Engineer: The binder covers a mostly helical face of bacterial small ribosomal subunit protein bS20, where arginines and lysines surround a few hydrophobic side chains.

The target sequence is: MPNNKQAKKRVRQNEKRAAENKVTRTSMRTAMKKVLKAETAEEAEKALPMAMKRIDKAAKKNIIHDNTAARYKSRMSRTAAAK

The starting design, a 73-residue minibinder, is: DEEAEEDARIDLIFDVMEYINRRENGEDEDEDIPPEEDPDYREAASITASFWDNGGRISPAIAARIIAWAARR

Analyst: Every structure and binding outcome here is computed rather than measured. Each variant is compared with the running best, and its mutations carry forward only if it ranks higher.

Engineer: What do D11K+N21M do to binding strength?

Analyst: Predicted strength drops sharply. In the starting binder's first helix, D11 forms salt bridges with target R29 and K33, while N21 grazes target T68. The variant cannot be placed reliably. A lysine facing two positive residues probably repels them, though N21M may contribute.

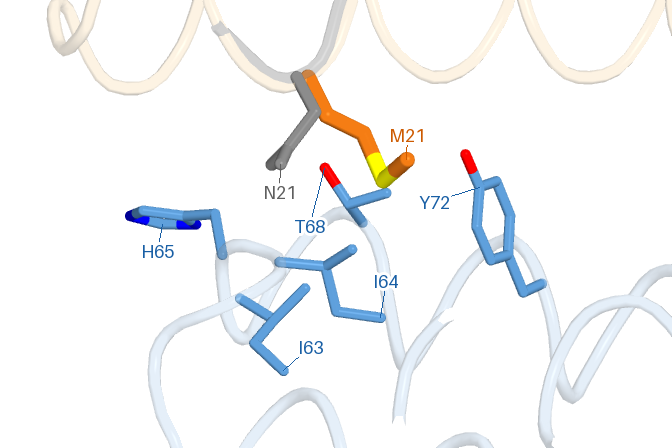
N21M overlaid on the earlier pose near target H65, T68 and Y72, with the old side chain gray, the new one orange and target residues blue. Each close-up shows one of several predicted models, with close polar atoms joined by dashes; the description keeps to bonds found in a majority of the models.

Engineer: Would E18F+N25F strengthen the grip?

Analyst: No, the modelled grip weakens. Binder F18 lies against target R25, M28 and R29, and F25 extends its position's contact from target H65 to N62 through H65. That packing apparently cannot repay the loss of E18's salt bridges to target R25 and R29.

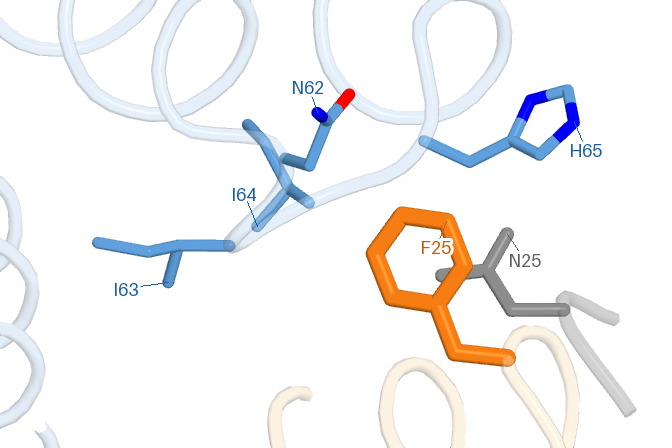
N25F beside target N62, I63, I64 and H65.

Engineer: How does D7A+D11Y+N21D rank against the running best?

Analyst: Far below it in the predictions, with no dependable binding arrangement. The binder gives up the acids that pair with target K37, R29 and K33. That is a plausible cause, but it cannot be separated from N21D.

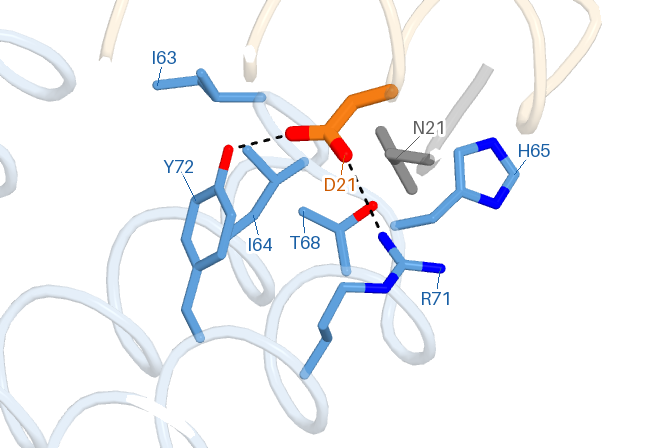
N21D near target H65, T68, R71 and Y72.

Engineer: Is binding impaired by F14R+G55N+G56W?

Analyst: Yes, predicted binding is severely impaired. Binder F14 normally nestles among target R29, M32, K33 and L36, whereas the two loop glycines only skim the target. The variant's placement is uncertain, but arginine likely suits neither the greasy patch nor its positive rim.

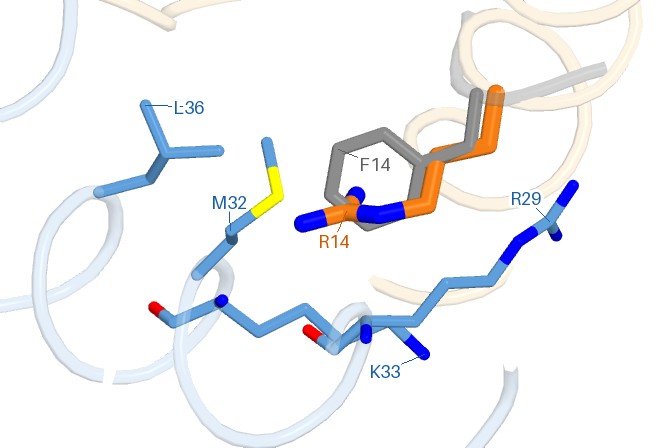
F14R overlaid on the earlier pose, with target R29, M32, K33 and L36.

Engineer: Does D7W+N25L cost us anything?

Analyst: No, computed binding holds, though without a gain neither mutation is kept. Binder position 7 trades a salt bridge with target K37 for packing against L36 and K37, which may compensate. Binder L25 rests on target H65, as the asparagine does.

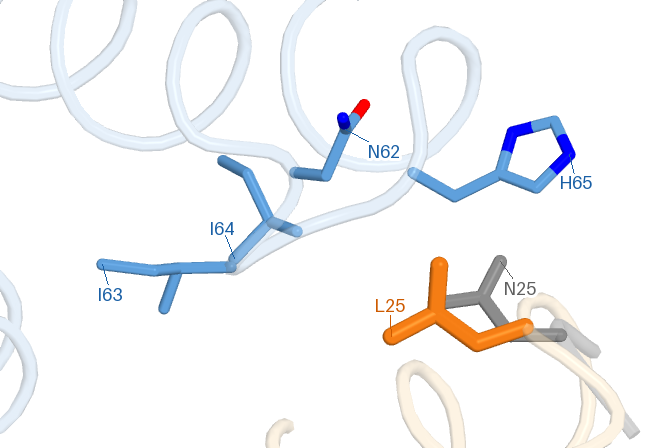
N25L beside target N62 through H65.

Engineer: Does D11L+M17Q make the binder stick better?

Analyst: No, it is expected to stick worse. Binder Q17 retains methionine's contact with target Y72 and adds a hydrogen bond to R75. However, binder L11 only brushes target R29, and losing aspartate's salt bridges probably outweighs the new bond.

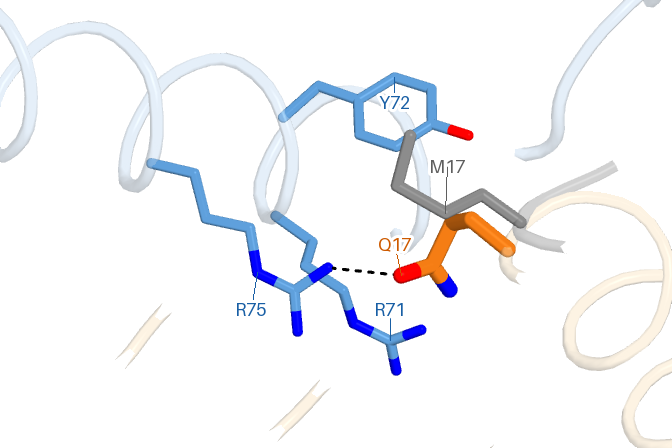
M17Q with target R71, Y72 and R75.

Engineer: What is the impact of I13M+T48R?

Analyst: Predicted binding strength increases, making this the running best. Neither position, in the first and second helices respectively, holds a steady target contact before or after. Elsewhere, binder N25 gains a hydrogen bond to target T68, while F14 loses touch with target L36 and M17 with target Y72. The contacts do not clearly explain the gain.

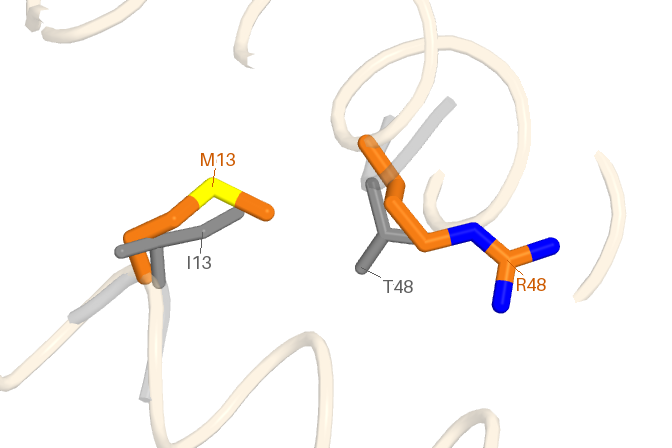
I13M+T48R, with no target residue near enough to draw.

Engineer: Would I10M+E27R+F51Q tighten the grip?

Analyst: No, the predicted grip is much weaker, and no trustworthy pose emerges. In the running best, binder I10 leans on target K33 and K37, loop residue E27 on target H65, and F51 on target L36. Replacing an aromatic ring with a polar group and adding positive charge could both hurt.

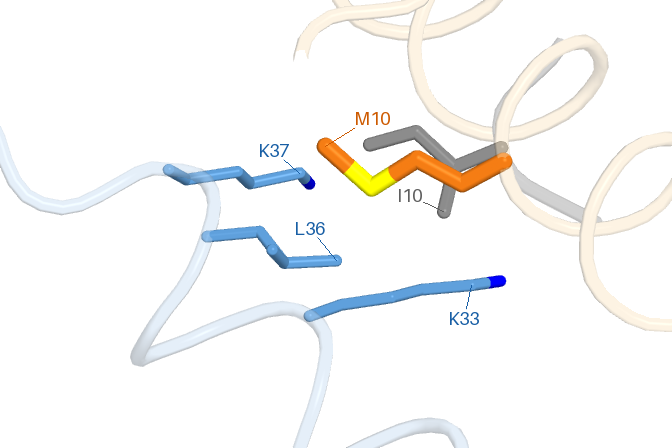
I10M with target K33, L36 and K37.

Engineer: Where does D7W+F14Y rank?

Analyst: Far below the running best, with no reliable modelled complex. Since D7W is tolerated alongside N25L, suspicion falls on F14Y. Its added hydroxyl may fit poorly where the binder's phenylalanine meets target M32 and the hydrocarbon stems of R29 and K33.

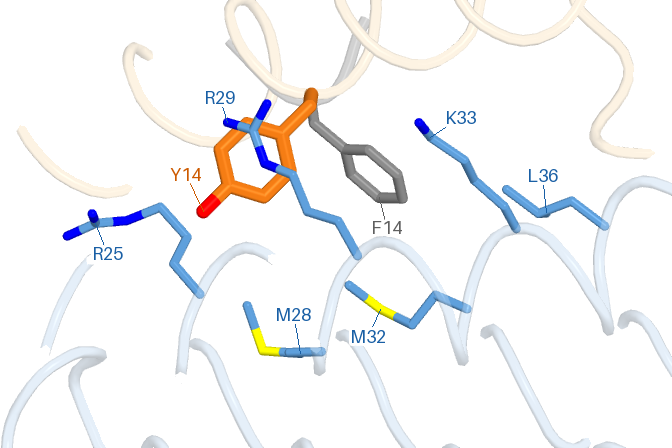
F14Y overlaid on the earlier pose near target R29, M32, K33 and L36.

Engineer: Does I10L+R73Q impair binding?

Analyst: Not at all; predicted binding is enhanced, and both mutations carry forward. Binder L10 touches target K33 and K37 just as isoleucine does, and terminal position 73 has no lasting contact either way. Better leucine fit or less positive charge might help, but the contacts leave the cause open: binder N25 even loses its bond to target T68, and R48 approaches the similarly charged target R71.

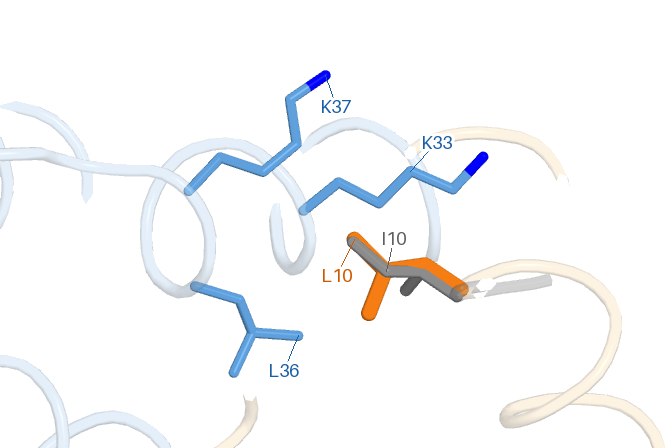
I10L with target K33, L36 and K37.

Engineer: Is there a cost to N21H+D28L?

Analyst: Yes, a large loss of computed binding. Binder N21 sits against target T68 and hydrogen-bonds to Y72. The variant docks differently, with H21 against target A82, while binder loop position 28 stays out of contact. Histidine may be unable to reproduce asparagine's bonding geometry.

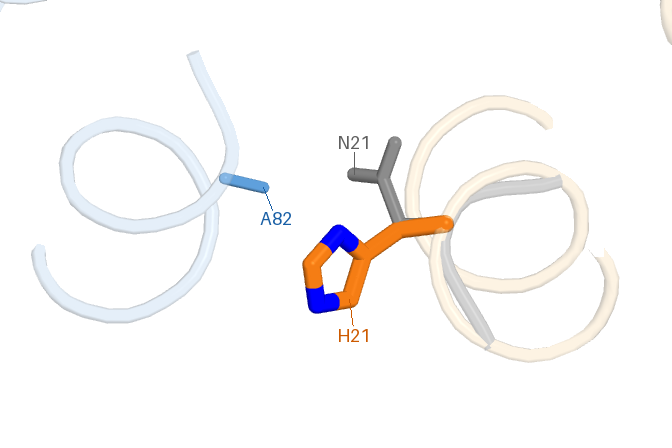
N21H near target A82, with the old binder overlaid on the new pose.

Engineer: Would the binder stick better with F14Q+N21W?

Analyst: No, it is predicted to bind far worse, and its position is unresolved. Glutamine puts a polar group in place of the ring beside target M32, and bulky tryptophan replaces the small amide bonded to target Y72. Either could be responsible.

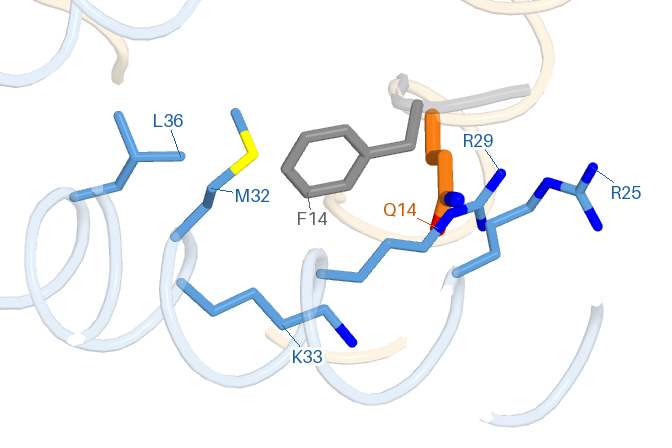
F14Q overlaid on the earlier pose near target R29, M32, K33 and L36.

Engineer: How does E5R+N21H+D28L affect binding strength?

Analyst: Modelled strength decreases. Binder H21 meets target H65 and hydrogen-bonds to T68, but lacks asparagine's bond to Y72. Adding E5R softens the loss seen with N21H+D28L, although binder position 5 has no stable target contact to explain why.

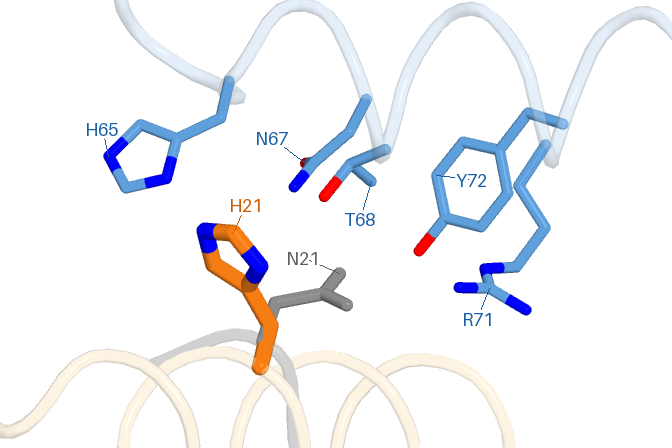
N21H among target H65, T68, R71 and Y72.

Engineer: Would E2P+I33L+A64E strengthen the hold on the target?

Analyst: Yes, the predicted hold strengthens, and this becomes the running best. These binder positions lie in the first helix, a loop and the third helix, all without persistent target contacts. Binder E27 gains a hydrogen bond to target H65, so the benefit may be indirect; no single mutation can be credited.

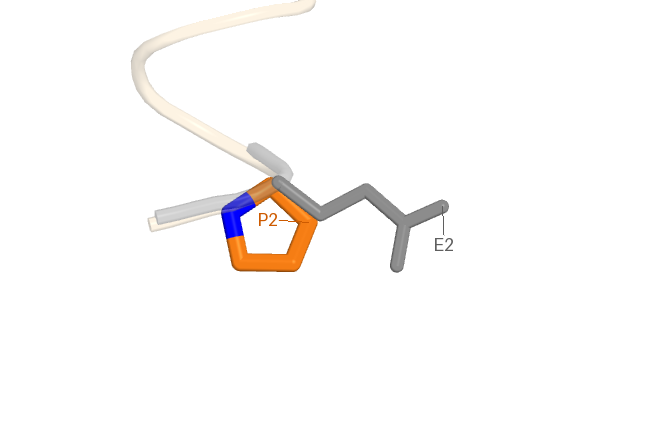
E2P, with no target residue within drawing range.

Engineer: How should L10Q+F14Y+E24D be ranked?

Analyst: Far beneath the running best, with no convincing predicted pose. Binder L10 and F14 cover the target stretch from R29 to K37, while E24 only grazes target R71. Making both hydrophobic residues more polar is the likelier problem.

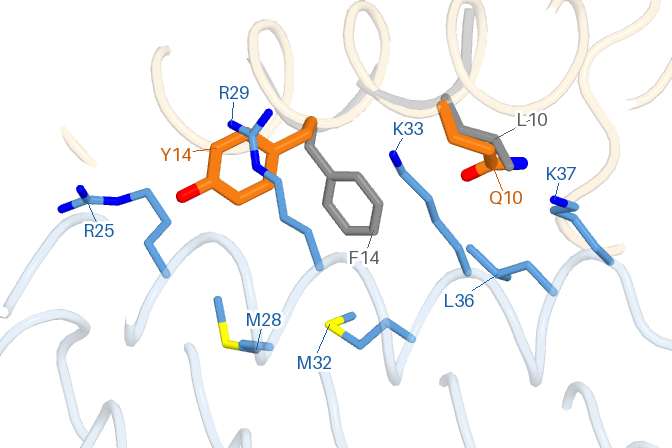
L10Q+F14Y overlaid on the earlier pose near target R29, M32, K33 and K37.

Engineer: Is binding harmed by N25E+E27Q+F51Y?

Analyst: Yes, computed binding suffers greatly. Binder positions 25 and 27 both lose their hydrogen bonds to target H65, although E25 still touches it. In the second helix, Y51 scarcely reaches target L36, which phenylalanine covers. Loosening both patches together may explain the large drop.

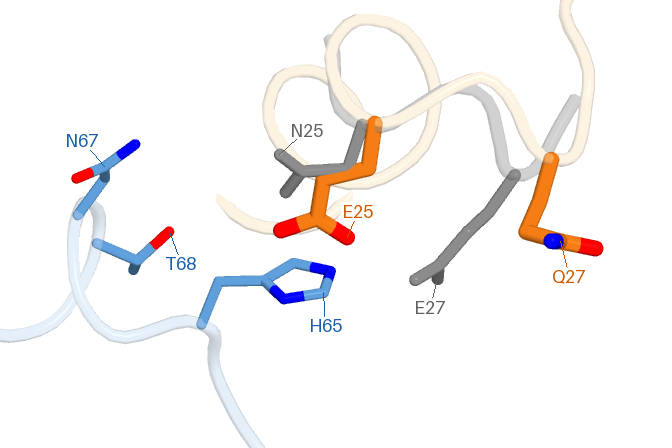
N25E+E27Q with target H65, N67 and T68.

Engineer: Do we give up anything with N21H+D53G?

Analyst: Yes, predicted binding falls. Binder H21 contacts target I64 and H65 and bonds to T68, but asparagine's hydrogen bonds to target R71 and Y72 disappear. Binder position 53 makes no regular contact, so histidine again looks the likelier cause, though glycine could loosen the second helix.

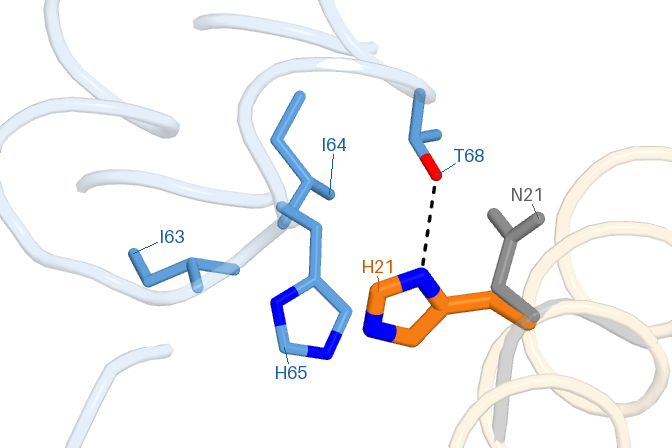
N21H near target I64, H65 and T68, with the old binder overlaid on the new pose.

Engineer: Does D30N+E31A+A44T help the binder stick?

Analyst: No, expected binding stays roughly where it is, and the mutations are not kept. None of these positions engages the target steadily. Elsewhere, changes may cancel: binder N25 bonds to target T68 and R48 leaves target R71, while E27 loses its bond to target H65 and F51 its contact with target L36.

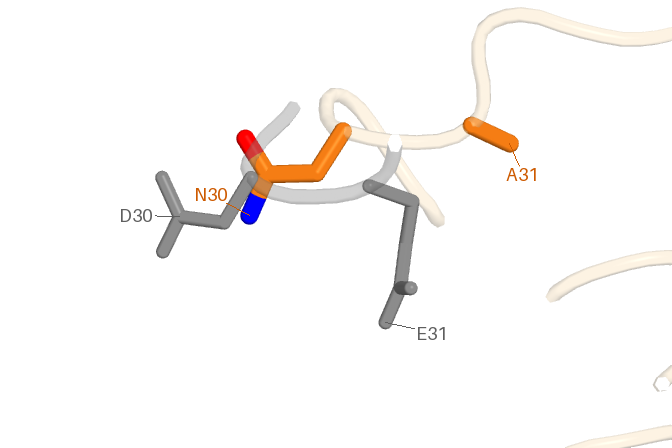
D30N+E31A, with no target residue close enough to show.

Engineer: What effect does F14D+D15S have?

Analyst: Predicted binding decreases steeply, leaving no credible pose. The binder loses both the ring against target M32 and D15's salt bridge to target R29. Even on this positive surface, an acid seems a poor substitute for hydrophobic packing.

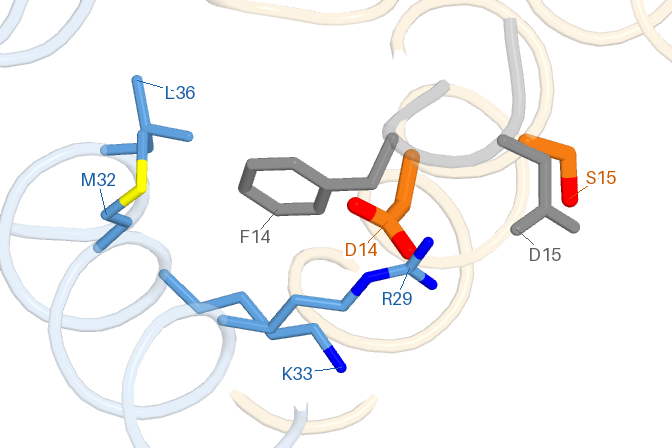
F14D+D15S overlaid on the earlier pose, with target R29, M32, K33 and L36.

Engineer: Which design is best overall?

Analyst: The one carrying E2P+I10L+I13M+I33L+T48R+A64E+R73Q, which is predicted to bind far better than the start, with a confidently modelled interface.

Its sequence is: DPEAEEDARLDLMFDVMEYINRRENGEDEDEDLPPEEDPDYREAASIRASFWDNGGRISPAIAERIIAWAARQ

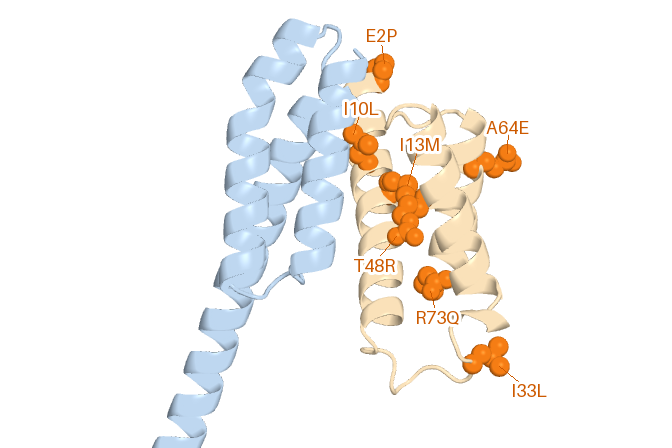
The final complex, with the target pale blue, the binder pale orange and side chains that differ from the start as orange spheres.

Engineer: What does this target want from a binder?

Analyst: The predictions favor an acidic first helix with hydrophobic residues set among the charges. Binder E3 and D7 pair with target K37, D11 with target R29 and K33, D15 with target R29, and E18 with target R25 and R29. Among them, binder L10 and F14 supply nonpolar packing, joined by second-helix aromatics F51 and W52 at target L36. Polar side chains secure the other end, with binder N21 bonding to target R71 and Y72, and binder N25 and E27 to target H65.

The predicted gains come with mutations mostly outside the interface, and binder position 7 appears able to take a large aromatic. Because mutations come in groups, individual blame remains an inference. Still, the predictions favor keeping the acids at binder positions 11 and 18, and avoiding any of the tested replacements for N21, or polar substitutes for F14 and F51, even tyrosine.